The target is a ChrR-like cupin domain-containing protein from the Terrabacteria group: MAYRYILDLQQEATIQAKEVVSRLLHREGGVRTRIFAFDAGQELAAHSAAHPAILQVLSGQGRLTLGEAKPGTWVHMPAGLVHAIRAESPLTLLLISLPKE

The starting antibody Fv, with heavy (H:) and light (L:) chains each numbered sequentially: VH: QVQLVQSGAEVKKPGSSVKVSCKASGGTFNLYLFSWVRQAPGQGLEYLGYIVPILDMENYNEKFKGRVTITADKSTSTAYMELSSLRSEDTAVYYCARQWFVGALASRSEYVWGQGTMVTVSS VL: DVVMTQSPLSLPVTLGQPASISCRSSQSSVYFGVLNILNWFQQRPGQSPRRLIYKVPYRDSGVPDRFSGSGSGTDFTLKISRVEAEDVGVYYCMQRLGGTFTFGQGTKLEIK

All structures and effects on binding described here come from computation rather than experiment.

## Round 1: Three loops

What does H:Ile54Leu + H:Gly103Thr + L:Gly99Thr do? It ranks about the same, so the starting design remains the parent sequence. H:Leu54 extends its packing from target Ser22 to Val20 and Phe36, and H:Thr103 adds a hydrogen bond to target Glu43, while L:Thr99 stays peripheral. These extra contacts bring no net predicted gain.

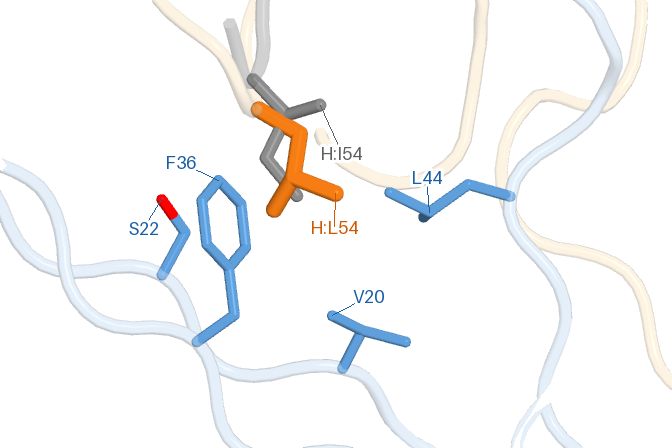
H:Ile54Leu, with the old side chain gray, the new one orange, and target Val20, Ser22, Phe36 and Leu44 blue. The close-ups each come from a single predicted structure, whose polar contacts are dashed; some don't hold up in repeat predictions, and the text doesn't count them.

## Round 2: Arginine in CDR-H3

Does H:Arg108His matter? The ranking hardly moves, and the parent sequence stays. Arginine only grazes target Glu43 and histidine makes no lasting contact, so there is probably little to lose.

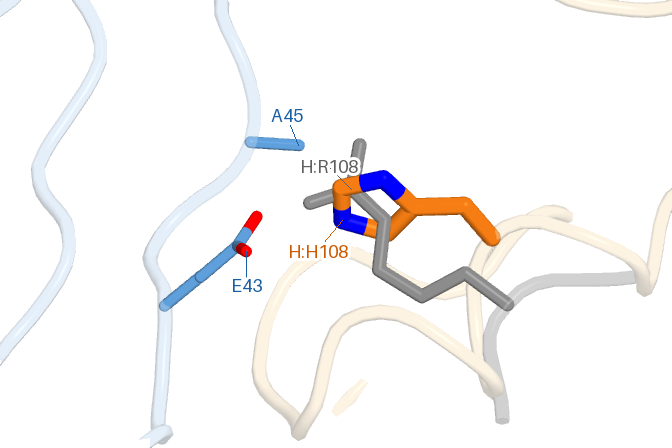
H:Arg108His with target Glu43 and Ala45.

## Round 3: Tyrosine in CDR-H2

How does H:Tyr50His fare? It ranks higher and becomes the parent sequence. Tyrosine hydrogen-bonds to the backbone of target Ser48, whereas the shorter histidine has no steady partner. The contacts do not explain the gain.

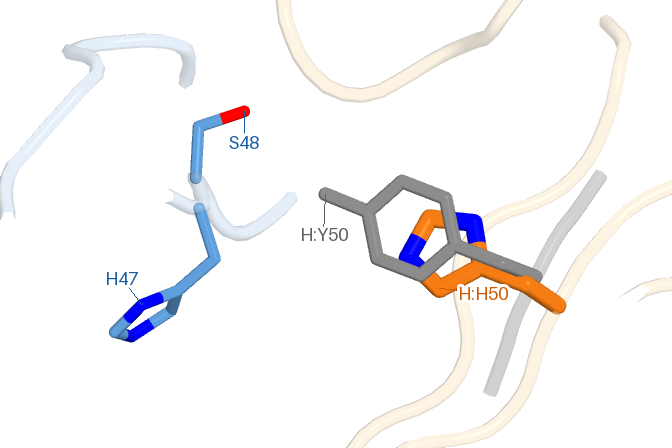
H:Tyr50His with target His47 and Ser48.

## Round 4: Methionine in CDR-H2

What about H:Met57Val? The prediction is essentially level, and methionine stays. It lies against target His47, Ser48 and Ala49, while the compact valine meets Ala49 and His51, perhaps an even trade.

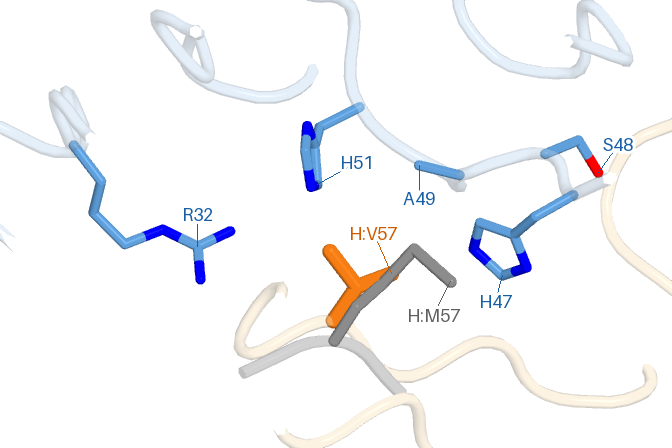
H:Met57Val with target His47, Ser48, Ala49 and His51.

## Round 5: Leucine in CDR-H2

And H:Leu55Val, nearby? The modelled interaction gets weaker, so leucine stays. Valine keeps target Phe36 but exchanges His47 for Leu95. Leucine's extra length may be what lets it span both target rings.

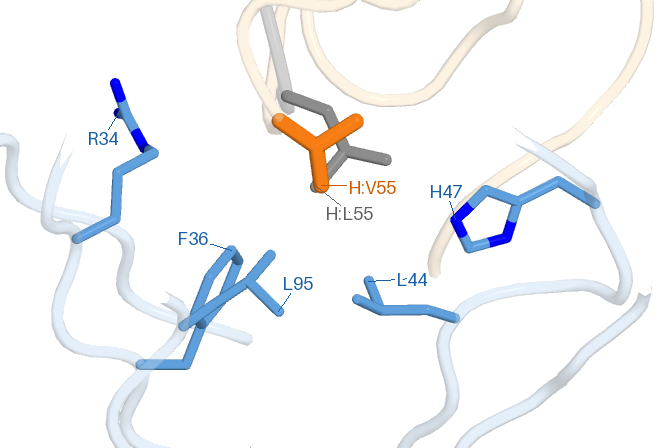
H:Leu55Val with target Phe36, His47 and Leu95.

## Round 6: Glycine in CDR-H3

Which way does H:Gly103Lys go? It underperforms in silico and is set aside. Lysine keeps the backbone hydrogen bond with target Glu43 and adds packing and a salt bridge there. However, H:Ala104 loses its backbone bond to target Gln42, and an exposed charge pair may not repay such a rearrangement.

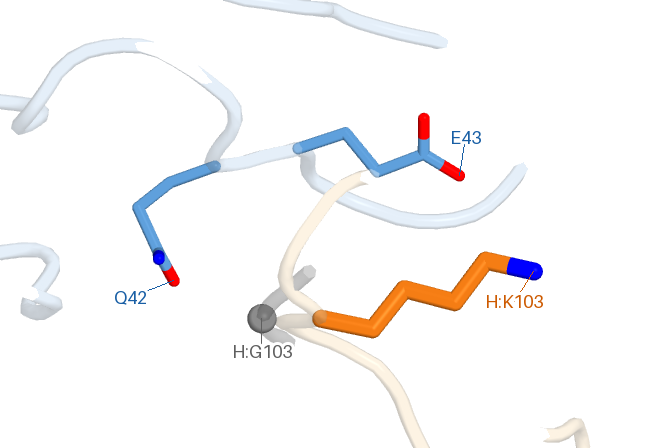
H:Gly103Lys with target Gln42 and Glu43.

## Round 7: Two valines and a tyrosine

What follows from H:Met57Val + H:Gly103Tyr + L:Arg96Val? The design ranks lower and is dropped. H:Tyr103 rests against target Glu43 and Ala45, but H:Val57 only skims the surface, and CDR-L3 loses the hydrogen bond from L:Arg96 to the target's Ala46 backbone. No single change can be blamed.

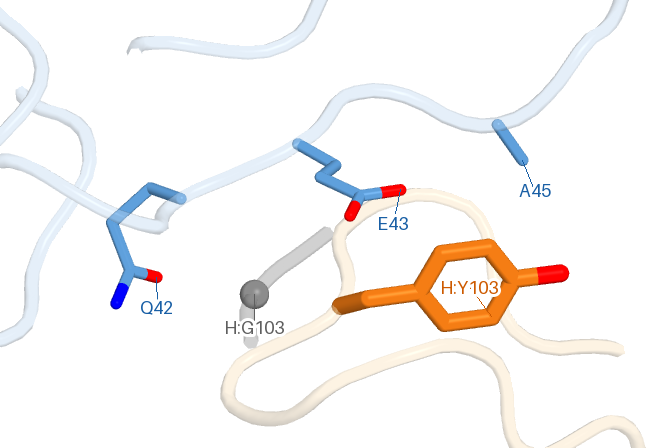
H:Gly103Tyr with target Gln42, Glu43 and Ala45.

## Round 8: Asparagine in CDR-H2

What is the effect of H:Asn59His? By the model, the variant is less likely to bind, so asparagine stays. Its hydrogen bond to the backbone of target Ser48 gives way to packing against Ala50, suggesting that a small amide suits this spot better than a ring.

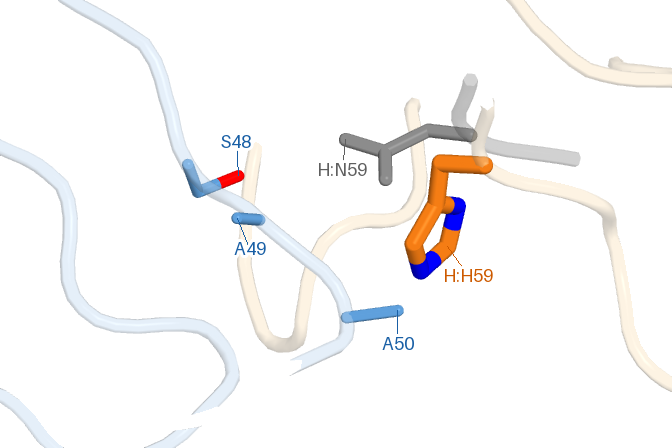
H:Asn59His with target Ser48, Ala49 and Ala50.

## Round 9: Charges in CDR-H3

How does H:Gly103Lys + H:Ala106Asp + H:Ser107Arg compare? It comes out ahead in the prediction, and all three changes carry forward. Previously idle positions now engage the target: H:Asp106 forms a salt bridge with Lys18, and H:Arg107 hydrogen-bonds to Gln42 and the Lys18 backbone. H:Lys103 lies along target Glu43 and Ala45. Since lysine alone ranks lower, the gain probably depends on one or both of its companions.

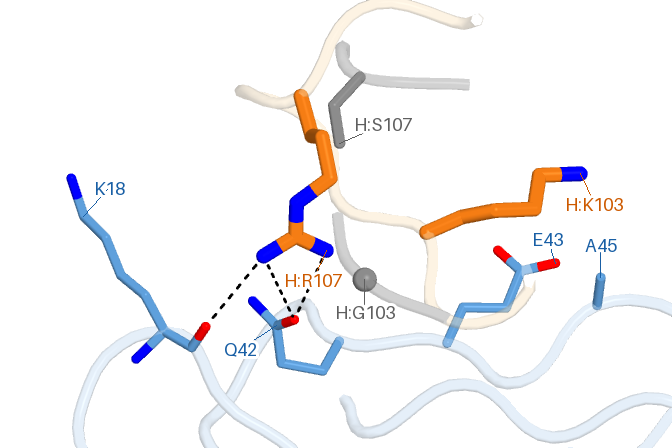
H:Gly103Lys + H:Ser107Arg with target Lys18, Gln42, Glu43 and Ala45.

## Round 10: Nonpolar side chains

Where does H:Asp106Leu + L:Ile37Val + L:Arg96Phe land? It ranks below the parent sequence, which stands. Leucine cannot pair with the charge of target Lys18, and H:Arg107 loses its hydrogen bonds too. L:Phe96 trades the bond to target Ala46 for packing against Ala46 and His47, while L:Val37 in CDR-L1 remains uninvolved. The lost polar contacts are a plausible cause.

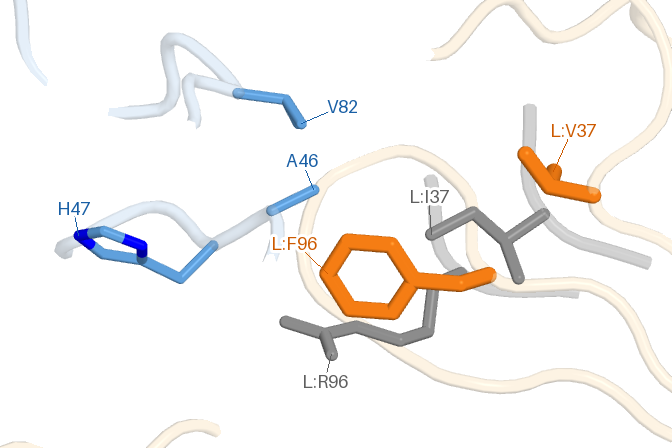
L:Arg96Phe + L:Ile37Val with target Ala46, His47 and Val82.

## Round 11: Proline in CDR-H3

What happens with H:Leu105Pro? The modelled interaction gets stronger, and the change is kept. Leucine merely brushes target Gly41, whereas proline settles against it. Glycine leaves room for a close approach, and proline's ring may also steady the binder's loop.

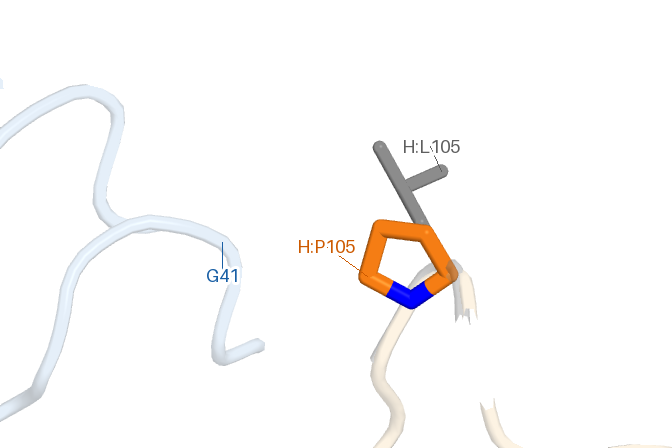
H:Leu105Pro with target Gly41.

## Round 12: A valine and two serines

And H:Leu55Val + H:Ala104Ser + L:Gly99Ser? This set comes out behind in the prediction and is discarded. L:Ser99 hydrogen-bonds to target Ser48, but H:Asn59 loses its bond to that residue's backbone, and H:Ser104 scarcely reaches the target. H:Val55 again lacks the contact with target His47, making it a likely contributor, given round 5.

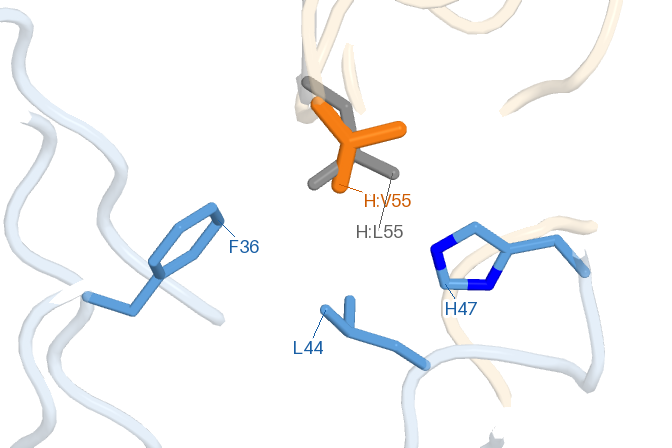
H:Leu55Val with target Phe36, Leu44 and His47.

## Round 13: Phenylalanine in CDR-H3

What does the added hydroxyl of H:Phe101Tyr do? The design ranks far lower, and phenylalanine stays. Tyrosine preserves the packing against target Leu44, Ala45 and His47, and even adds a hydrogen bond to the Ala45 backbone. The contacts do not account for the drop, though burying a polar group in a snug site may be costly.

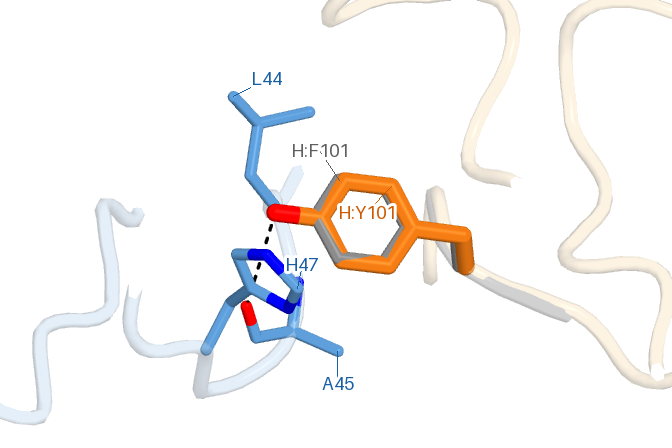
H:Phe101Tyr with target Leu44, Ala45 and His47.

## Round 14: Familiar heavy-chain positions

What comes of H:His50Tyr + H:Met57Val + H:Ala104Ser? It outperforms the parent sequence in silico and replaces it. H:Tyr50 regains its bond to the target's Ser48 backbone and leans on His47. H:Val57 keeps only target Ala49, and the H:Ser104 hydroxyl bonds to target Gln42. None of these residues is favored in its earlier comparisons, so the benefit seems to depend on context.

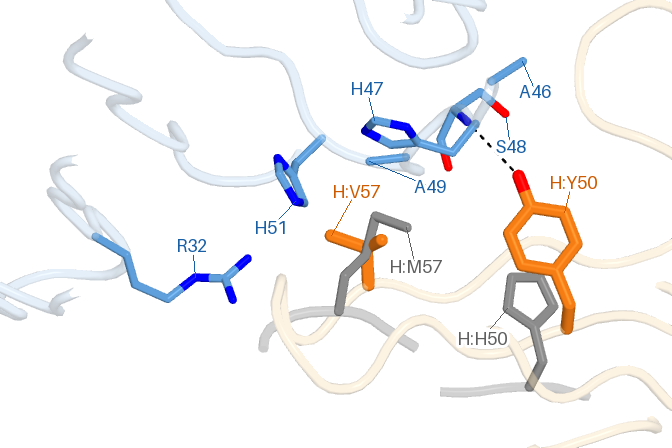
H:His50Tyr + H:Met57Val with target His47, Ser48 and Ala49.

## Round 15: Charge and size

How about H:Tyr50Arg + H:Asp106Ser + L:Gly99Ile? The modelled interaction weakens, and nothing carries forward. H:Arg50 makes only glancing contact with target His47 and Ser48, and H:Ser106 lets go of target Lys18. L:Ile99 presses against target Ser48 while H:Asn59 loses its bond there, possibly through crowding.

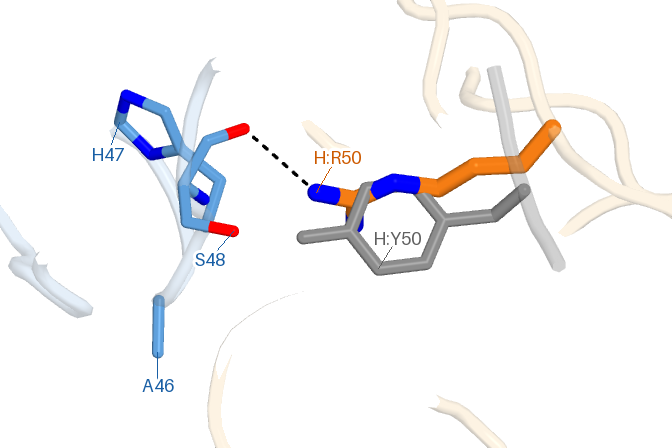
H:Tyr50Arg with target Ala46, His47 and Ser48.

## Round 16: Aromatic exchanges

Does H:Trp100Leu + L:Arg96Phe + L:Gly99Ser shift the prediction? It roughly ties, leaving the parent sequence in place. H:Trp100 in CDR-H3 has only a faint contact with target Ala45 to lose, and L:Ser99 stays marginal. L:Phe96 gives up the bond to the target's Ala46 backbone, which suggests that bond is dispensable here.

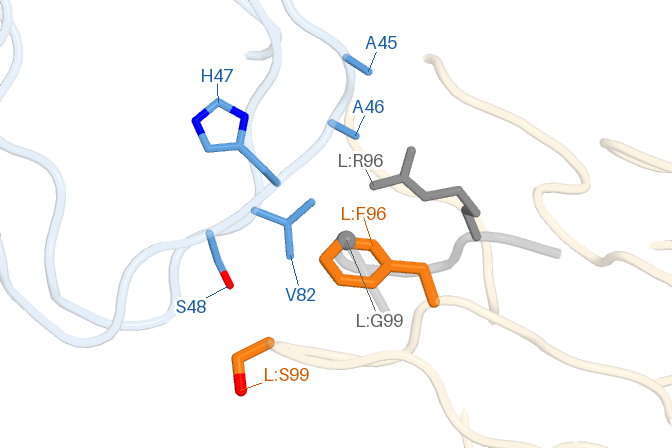
L:Arg96Phe + L:Gly99Ser with target Ala46, His47, Ser48 and Val82.

## What the target wants

The best design is that of round 14, which ranks far above the start. It carries H:Met57Val + H:Gly103Lys + H:Ala104Ser + H:Leu105Pro + H:Ala106Asp + H:Ser107Arg, and its interface is confidently predicted.

Its sequence: VH: QVQLVQSGAEVKKPGSSVKVSCKASGGTFNLYLFSWVRQAPGQGLEYLGYIVPILDVENYNEKFKGRVTITADKSTSTAYMELSSLRSEDTAVYYCARQWFVKSPDRRSEYVWGQGTMVTVSS VL: DVVMTQSPLSLPVTLGQPASISCRSSQSSVYFGVLNILNWFQQRPGQSPRRLIYKVPYRDSGVPDRFSGSGSGTDFTLKISRVEAEDVGVYYCMQRLGGTFTFGQGTKLEIK

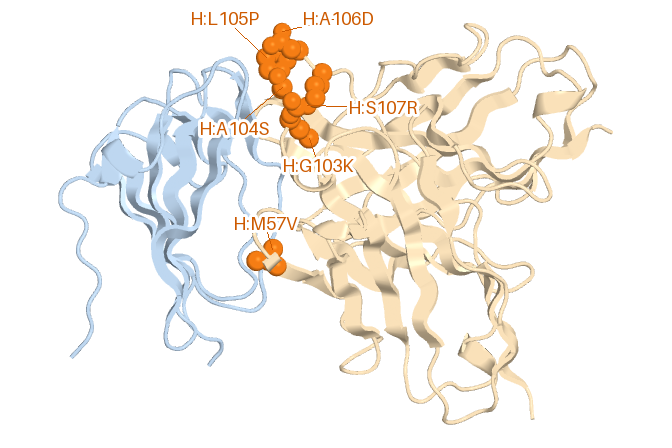
The final complex, with the target pale blue, the binder pale orange, and side chains that differ from the start as orange spheres.

The predictions favor a CDR-H3 that pairs its backbone with target Glu43 and Ala45 and sets the nonpolar ring of H:Phe101 against target Leu44 and His47. They favor compact H:Pro105 at target Gly41 and, in combination, basic H:Lys103 at Glu43, small polar H:Ser104 at Gln42 and acidic H:Asp106 near Lys18.

In CDR-H2, they favor H:Leu55 spanning target Phe36 and His47, with the amide of H:Asn59 at Ser48. Acidic H:Asp56 pairs with target Arg32, and aromatic L:Tyr31 and L:Phe32 cover the patch around target Ala84, though these three are never varied.

The changes to avoid, by the model, are H:Phe101Tyr above all, then H:Leu55Val, H:Asn59His and H:Gly103Lys on its own. Added contacts alone are a poor guide to how a design ranks.